# Nanobody designs against a Flavobacteriales ACT domain

An arginine in a loop near the end of the target chain was the most distinctive residue of this site, its backbone and long side chain both within the binder's reach. Nearby lay strands carrying hydrophobic and acidic side chains, and a loop with an adjacent methionine and isoleucine. The target was an ACT domain-containing protein from Flavobacteriales, and the binder was a 121-residue nanobody. All structures and outcomes here are model predictions, unverified by experiment.

Target sequence: MKMKWLISVSQGSIHKVTESLEKKGVKVLDVLEMINVIIVEPDNSLVSEIKAIEGVENVEEERNINI

Starting nanobody: QVQLQESGGGLVQPGGSLRLSCAASGRISDDYYSSWFRQAPGKEREFVAVASSRSGSTFYADSVQGRFTVSRDDAKNTVYLQMNSLKPEDTAVYYCAIIELLSSGGQKVYWGQGTQVTVSS

Predicted structure:
């Protein structure tokens, strides 16, 4: 199963952040408006740019790689 | 109409464990996200964990990574948060939420009422 990232966003910023992600070419998988979370496909070349988007609070990698 | 009921909170010593349950009443589609949030007094609600029903993907806040685990029991229509190695900073009201993804493209969110977790020596 392919790894995914969770992006936490500040209250009220989810639509602007989603738009910025799409403009950067990030593949957005789900936008969970009511909990301020966006699920995306990973792109290590863009991690710094994603974290720098106004409204992004954190980027979490999928943990479910239990050994 | 779906209603969520959390349970399993309480008072525990540092280093202890608790398992929170979130039981759903009513029908939920096969495509949903389950999530846990927490809110300590005087602080904003904080993301704790999110899990996808379809893919099984799970995500955790850095502050709980390696200590908390989400799981579910589909036969009981219940989602769990296993909390190990509890610390005083984990003290908060914990809320579960279910985000149902509708075939129409919309979303429906259900929130529980919260369960108190207190970690105190």
């Amino acid at each position: 199963m392919k790894m995914k990232w969770l992006i936490s966003v500040s209250q009220g910023s989810i639509h602007k952040v989603t738009e910025s992600l799409e403009k950067k070419g990030v593949k957005v998988l789900d936008v969970l408006e009511m909990i301020n979370v966006i699920i995306v496909e990973p792109d290590n070349s863009l991690v710094s740019e994603i974290k720098a988007i106004e409204g992004v609070e954190n980027v979490e990698e999928e943990r479910n790689i239990n050994i | 109409q779906v209603q969520l009921q959390e349970s399993g909170g309480g008072l525990v010593q540092p280093g202890g464990s608790l398992r929170l349950s979130c039981a759903a009443s009513g029908r939920i589609s096969d495509d949903y996200y389950s999530s846990w949030f927490r809110q300590a007094p005087g602080k904003e609600r904080e993301f704790v964990a999110v899990a996808s029903s379809r893919s099984g993907s799970t995500f955790y806040a850095d502050s709980v990574q390696g200590r908390f685990t989400v799981s579910r029991d589909d036969a009981k229509n219940t989602v769990y948060l296993q909390m190990n190695s509890l610390k005083p900073e984990d003290t908060a009201v914990y809320y579960c939420a279910i985000i149902e993804l509708l075939s129409s493209g919309g979303q429906k969110v259900y929130w529980g009422q919260g369960t108190q977790v207190t970690v105190s020596s």

Residues are numbered sequentially along each chain, not by an antibody scheme. In the starting design, the binder's CDR2 and adjoining framework met target Lys4, Leu6 and the stretch leading to that arginine, Arg63. CDR1 lay against target Asp30, Leu32 and Ile39, while CDR3 and further framework residues covered target Val31, Leu32, Met34 and Ile35. Every mutation below was made in the nanobody, on the running best.

## 1. S35V/F59H

Binder Ser35 in CDR1 only grazed target Ile35, whereas Phe59 in CDR2 lay against target Lys4, Trp5, Leu6, Ile39, Glu61 and Glu62. With S35V/F59H, predicted target engagement fell below that of the starting design. No reliable pose emerged. A smaller, more polar histidine may have covered the leucine and isoleucine less well, although the valine could also have contributed.

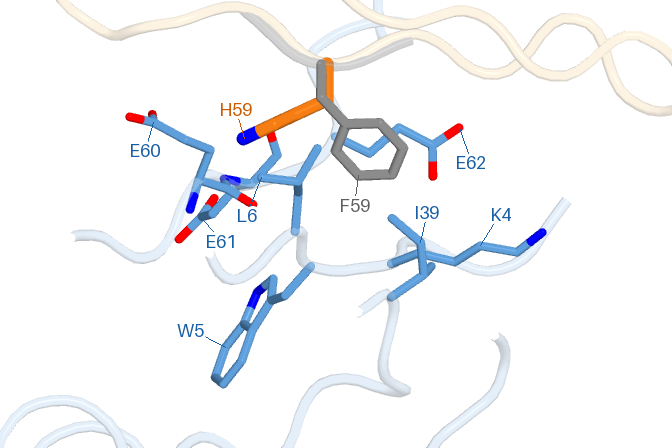
F59H laid onto the earlier design's pose, with the old side chain in gray, the new one in orange and target residues, including Lys4, Leu6, Ile39 and Glu62, in blue. In every panel, a dashed line is a polar contact in that particular model; some don't hold up in repeat predictions, and the text doesn't count them.

## 2. Y33W/S35L

Binder Tyr33 in CDR1 hydrogen-bonded to target Asp30 and rested on Asp30, Leu32 and Ile39, while Ser35 sat at the fringe of target Ile35. For predicted binding, Y33W/S35L was detrimental. The variant could not be placed with confidence. Both side chains grew, so crowding was a plausible cause.

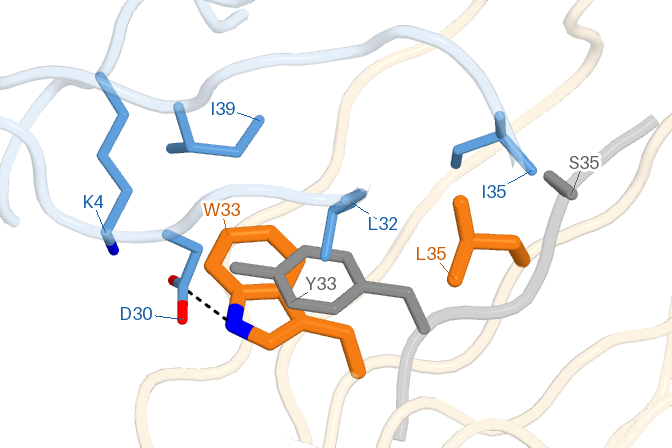
Y33W/S35L with target Asp30, Leu32, Ile35 and Ile39.

## 3. V50L/T58V

In the binder's CDR2, Val50 touched target Leu6, and Thr58 formed a backbone-to-backbone hydrogen bond with target Arg63. The V50L/T58V complex was predicted to be tighter than that of the running best, and both mutations were carried forward.

The new residues kept the same partners. Elsewhere, binder Ser57 gained a hydrogen bond to target Lys4, and Tyr33 lost contact with target Ile39. The longer leucine may have fitted Leu6 better, while valine preserved threonine's strand-friendly branching, but their contributions could not be separated.

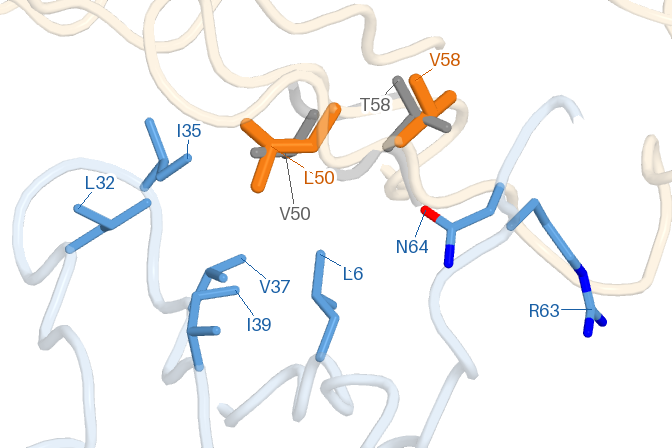
V50L/T58V with target Leu6, Ile39 and Arg63.

## 4. Y33F/Q107F

Binder Tyr33 still hydrogen-bonded to target Asp30 and touched Leu32. Gln107 in CDR3 also touched target Leu32 and hydrogen-bonded to the backbone of Val31. Y33F/Q107F gave a much looser predicted binder than the running best, with no dependable pose. Each mutation removed a hydrogen-bonding group, and either loss, or the added bulk at 107, might have mattered.

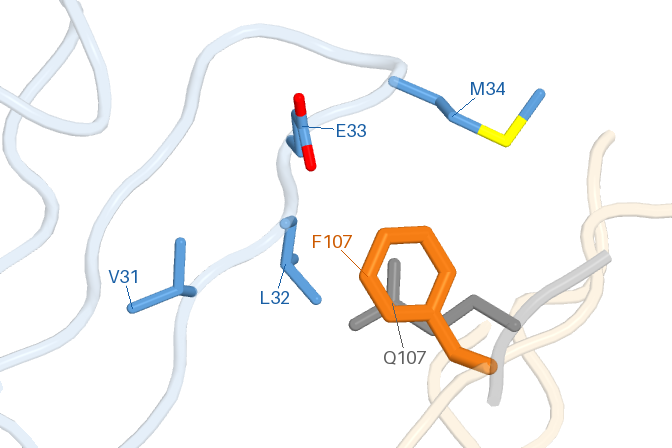
Q107F with target Val31, Leu32, Glu33 and Met34.

## 5. S57P/F59R

Binder Ser57 in CDR2 hydrogen-bonded to target Lys4 and Glu62, and Phe59 covered the patch around target Leu6 and Ile39. S57P/F59R sharply reduced predicted engagement relative to the running best. The model found no convincing arrangement. Proline lacked the hydroxyl and constrained the backbone, while arginine, despite the nearby target glutamates, probably replaced a flat hydrophobic ring poorly.

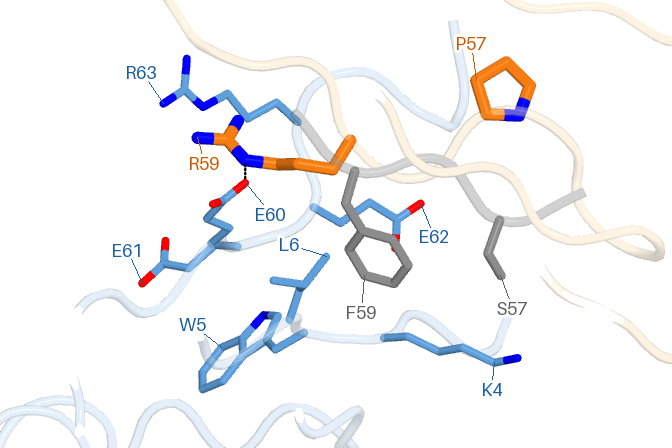
S57P/F59R with target Lys4, Trp5, Leu6, Glu61 and Glu62.

## 6. Y33D/I99F

Binder Tyr33 lay on target Asp30 and Leu32, and Ile99 in CDR3 met target Ile35. The computed effect of Y33D/I99F on binding was unfavorable, and the pose was uncertain. An aspartate facing Asp30 would be expected to repel it, and phenylalanine may have been too large beside Ile35.

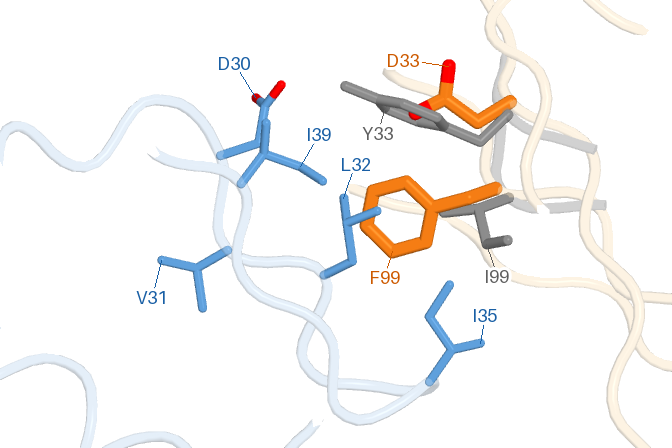
Y33D/I99F with target Asp30, Leu32 and Ile35.

## 7. S57V/F59Y

Binder Ser57 bridged target Lys4 and Glu62, both of which also touched the Phe59 ring. The S57V/F59Y variant was predicted to bind less tightly than the running best. Its position on the target was unresolved. Valine could not supply serine's side-chain hydrogen bonds, and tyrosine's hydroxyl may have been awkward to accommodate.

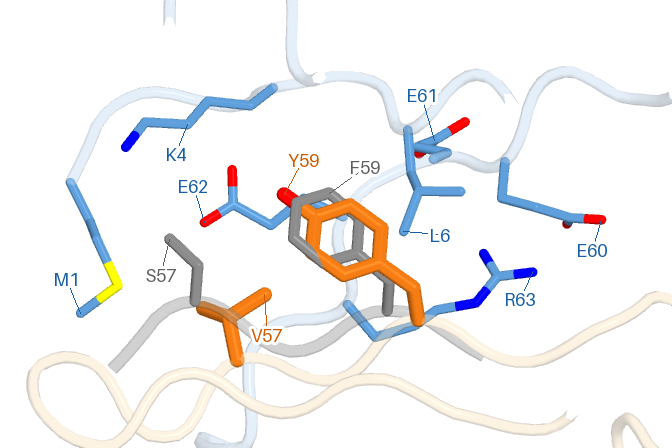
S57V/F59Y with target Lys4, Leu6, Glu61 and Glu62.

## 8. Y33V/L50V

Binder Tyr33 contacted target Asp30 and Leu32, and Leu50, here returned to the starting valine, contacted target Leu6. Y33V/L50V produced a far weaker predicted binder than the running best. No trustworthy pose was obtained. Shortening both side chains probably left the target's hydrophobic strand surface poorly covered.

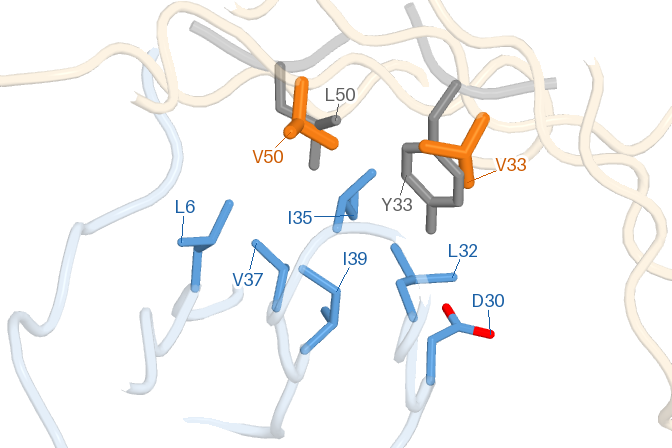
Y33V/L50V with target Leu6, Asp30, Leu32 and Ile39.

## 9. Y33K/V58D

Binder Tyr33 offered its hydroxyl to target Asp30, and Val58 paired through its backbone with target Arg63. Under Y33K/V58D, modelled engagement was reduced relative to the running best.

Lys33 formed a salt bridge with Asp30 and touched target Leu32. Asp58 kept the backbone bond but made no salt bridge with Arg63, and binder Ser57 lost its hydrogen bond to target Lys4. The new charge pair apparently did not compensate for losing the ring, for placing aspartate at 58, or for both.

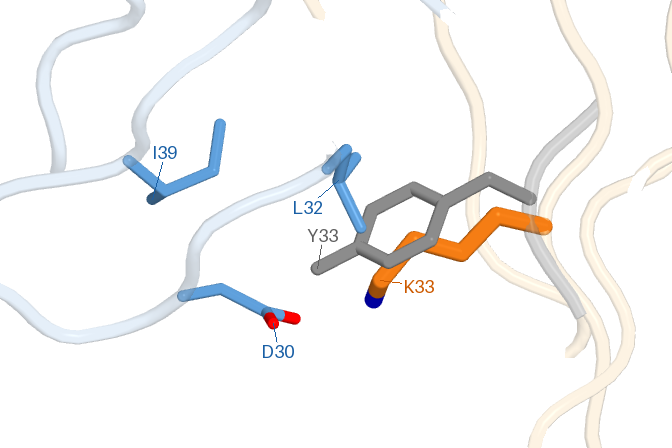
Y33K with target Asp30, Leu32 and Ile39.

## 10. S57Y/Q107V

Binder Ser57 hydrogen-bonded to target Lys4 and Glu62, and Gln107 to the backbone of target Val31. For predicted binding, S57Y/Q107V was strongly detrimental. The model did not settle on a pose. Tyrosine was probably too long to reproduce serine's bonds, and valine had no amide to offer Val31.

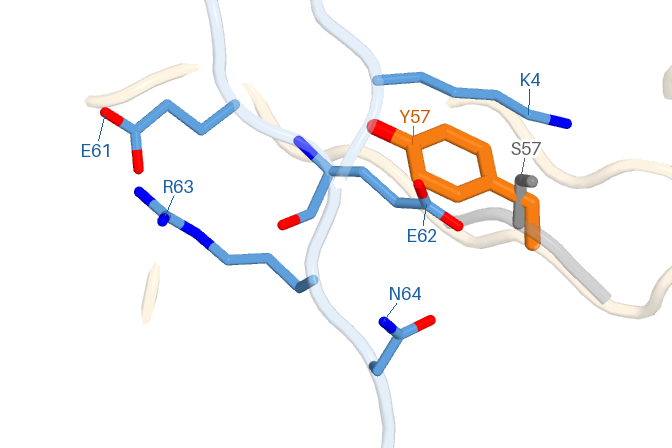
S57Y laid onto the earlier design's pose, with target Lys4, Glu62 and Arg63.

## 11. S57D/F59Y

Binder Ser57 sat between the opposite charges of target Lys4 and Glu62, and Phe59 reached from target Trp5 and Leu6 to Glu61. The S57D/F59Y complex was predicted to be looser than that of the running best.

Asp57 made a salt bridge with Lys4 but also lay against the like charge of Glu62. Tyr59 kept target Lys4, Leu6, Ile39 and Glu62, yet lost Trp5 and Glu61. Repulsion and reduced packing probably outweighed the salt bridge.

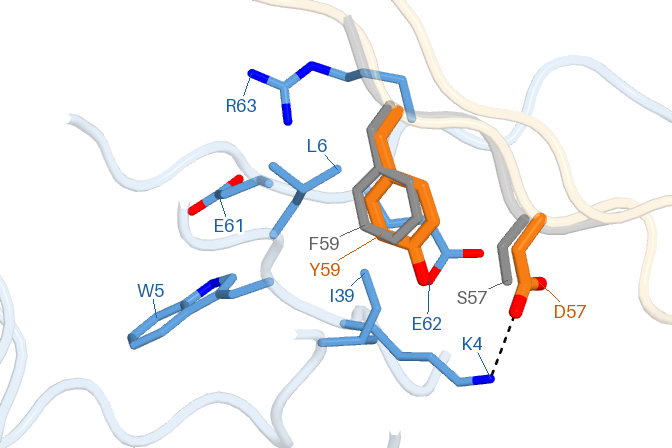
S57D/F59Y with target Lys4, Trp5, Leu6, Glu61 and Glu62.

## 12. S57M/V58P

Binder Ser57 bonded to target Lys4 and Glu62, next to the backbone link between Val58 and target Arg63. S57M/V58P yielded a weaker predicted binder than the running best, without a credible pose. Methionine removed the hydroxyl, and proline, which has no backbone NH, may have disrupted the pairing with Arg63.

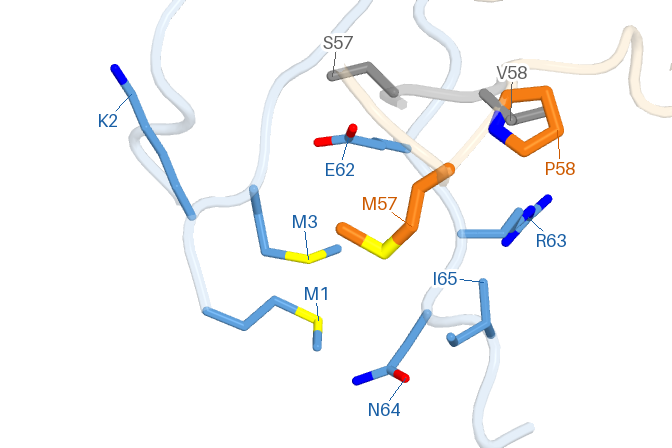
S57M/V58P with target Glu62, Arg63 and Asn64.

## 13. L50F/F59A

Binder Leu50 and Phe59 both pressed on target Leu6, with Phe59 extending to Ile39 and its surroundings. With L50F/F59A, predicted engagement dropped far below the running best. The binding mode was undetermined. Alanine removed the ring that spanned this patch, and a new ring at 50 seemingly could not substitute for it.

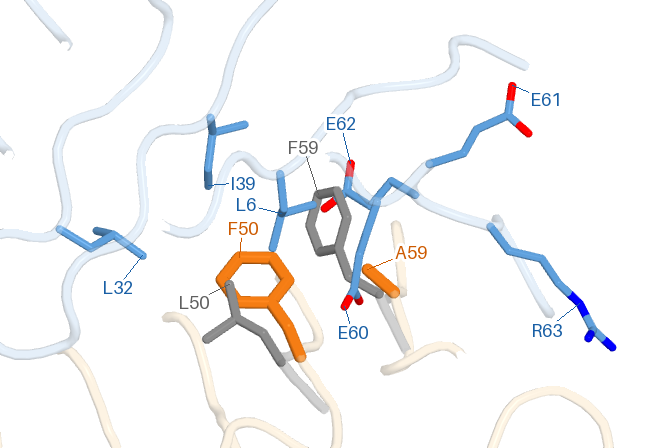
L50F/F59A with target Leu6, Leu32, Ile39 and Glu61.

## 14. Y33F/V109G

Binder Tyr33 hydrogen-bonded to target Asp30 and touched Leu32, while Val109 in CDR3 rested on target Met34. For predicted binding, Y33F/V109G was strongly beneficial, and this design became the running best.

Phe33 gave up the hydrogen bond but lay against target Asp30, Leu32 and Ile39. Gly109 hardly reached Met34, yet binder Trp111 gained contact with that methionine and Ile99 with target Leu32. Removing the valine may have let these neighbors settle closer, though neither mutation was tested alone. The result also suggested that Q107F had been the greater liability in design 4.

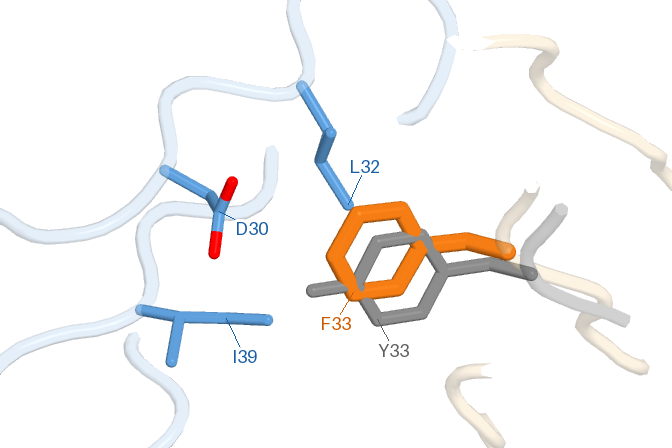
Y33F with target Asp30, Leu32 and Ile39.

## 15. F33K/G109F

Binder Phe33 covered target Asp30, Leu32 and Ile39, and Gly109 only skimmed target Met34. The F33K/G109F variant was predicted to bind much less tightly than the running best. No reliable pose was found. Lysine sacrificed the aromatic surface, while phenylalanine may have obstructed the approach to Met34.

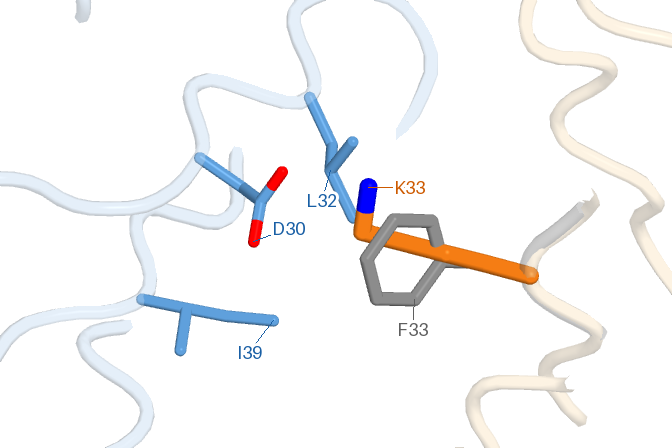
F33K laid onto the earlier design's pose, with target Asp30, Leu32 and Ile39.

## 16. G109F/Y110M

Binder Gly109 and Tyr110, both in CDR3, had only marginal contact with target Met34. G109F/Y110M gave a far looser predicted binder than the running best.

Phe109 lay on target Met34 and Ile35, whereas Met110 found no consistent partner. Binder Leu50 gained contact with target Leu32, and Ile99 lost it. The added ring may have shifted CDR3 from its better fit, or Tyr110 may have supported the loop; the contacts alone did not explain so large a drop.

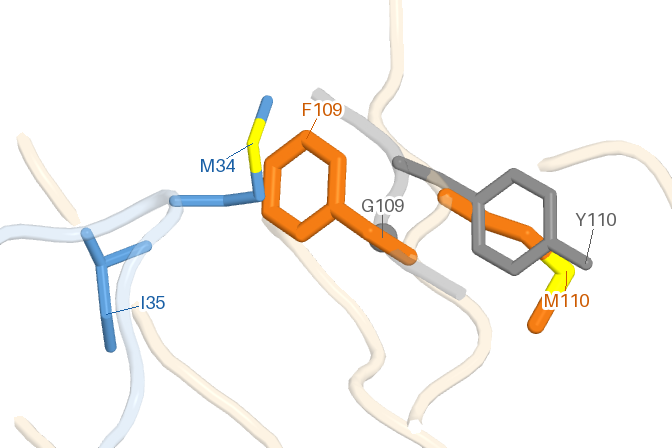
G109F/Y110M with target Met34 and Ile35.

## 17. Q107F/G109F

Binder Gln107 hydrogen-bonded to the backbone of target Val31, and Gly109 left room beside target Met34. Q107F/G109F greatly reduced computed engagement relative to the running best. The complex could not be modelled confidently. The two rings removed the amide and probably crowded this edge of the site.

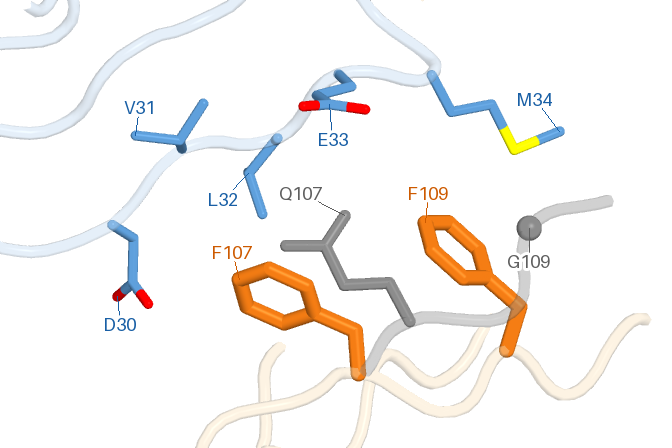
Q107F/G109F with target Val31, Leu32 and Met34.

## 18. S57D/G109L

Binder Ser57 linked target Lys4 and Glu62, while Gly109 lay just at the edge of target Met34. For predicted binding, S57D/G109L was highly unfavorable.

Asp57 again paired with Lys4 while facing the negative Glu62. Leu109 touched Met34, but binder Trp111 lost that contact, and Phe59 lost target Glu61. Contact with target Leu32 again passed from binder Ile99 to Leu50. Bulk at 109 plausibly displaced its neighbors, with repulsion at 57 perhaps adding to the cost.

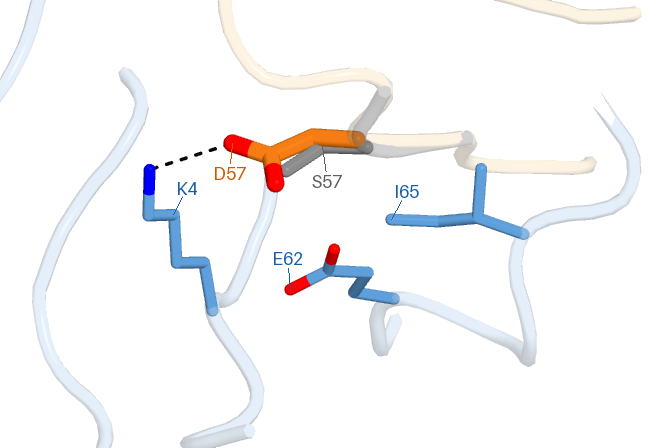
S57D with target Lys4, Glu62 and Ile65.

## 19. L50M/F59L

Binder Leu50 met target Leu6, and Phe59 spread over Leu6, Ile39 and the adjacent target residues. The L50M/F59L complex was predicted to be much weaker than that of the running best, and it lacked a well-defined pose. Both replacements were hydrophobic, so shape probably mattered: leucine offered no flat ring, and methionine was more flexible than the residue it replaced.

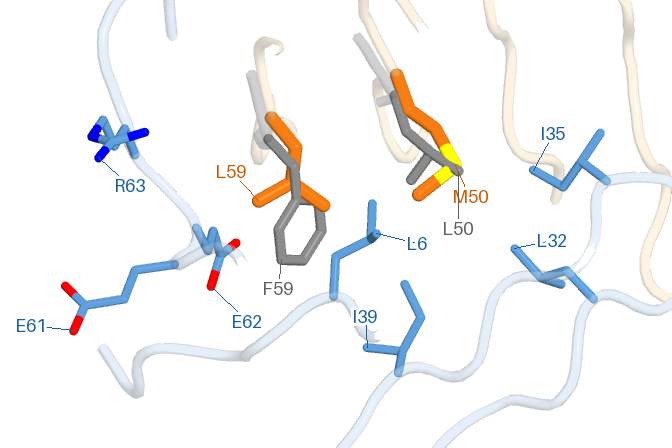
L50M/F59L with target Leu6, Leu32, Ile39 and Glu62.

## The best design and what the target favored

The best was design 14, carrying Y33F/V50L/T58V/V109G. It was predicted to bind far better than the start, although its modelled interface was only moderately confident.

Final sequence: QVQLQESGGGLVQPGGSLRLSCAASGRISDDYFSSWFRQAPGKEREFVALASSRSGSVFYADSVQGRFTVSRDDAKNTVYLQMNSLKPEDTAVYYCAIIELLSSGGQKGYWGQGTQVTVSS

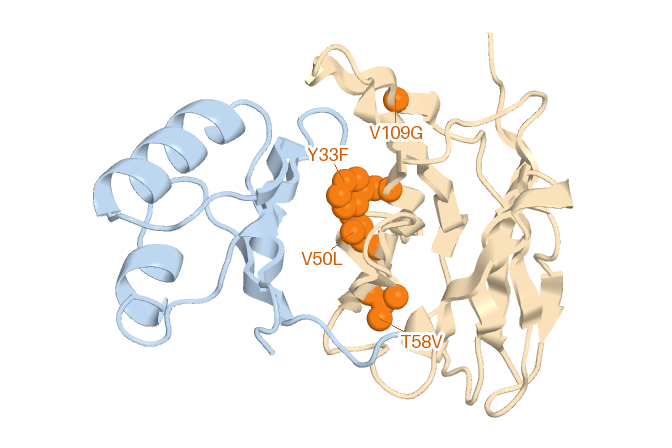
The whole final complex, with the target in pale blue, the binder in pale orange and the side chains that differ from the start as orange spheres.

The predictions favored hydrophobic cover over the target's strands: binder Phe59 across Leu6, Ile39 and their neighbors, Leu50 and framework Phe47 on Leu6, and Phe33 over Asp30, Leu32 and Ile39. At target Met34 and Ile35, they favored Ile99 and Trp111, with glycine at 109 apparently leaving them room and framework Phe37 also meeting Ile35.

The favored polar contacts were a small, neutral Ser57 between target Lys4 and Glu62, the Gln107 amide at the Val31 backbone, and the backbone of Val58 paired with Arg63. Binder Tyr60, Asp62 and Gln65 also held Arg63, through packing, a salt bridge and a hydrogen bond, respectively. Binder Glu44 and Asp62 remained near the like charges of target Glu57 and Glu60, and relieving this went untested.

Because mutations came in pairs, the preferences at single positions were inferences. With that limit, the predictions argued against replacing Phe59, Ser57 or Gln107, adding bulk at 35 or 109, putting proline at 57 or 58, and trading the ring at 33 or the hydroxyl at 57 for a charge, even one that formed a salt bridge.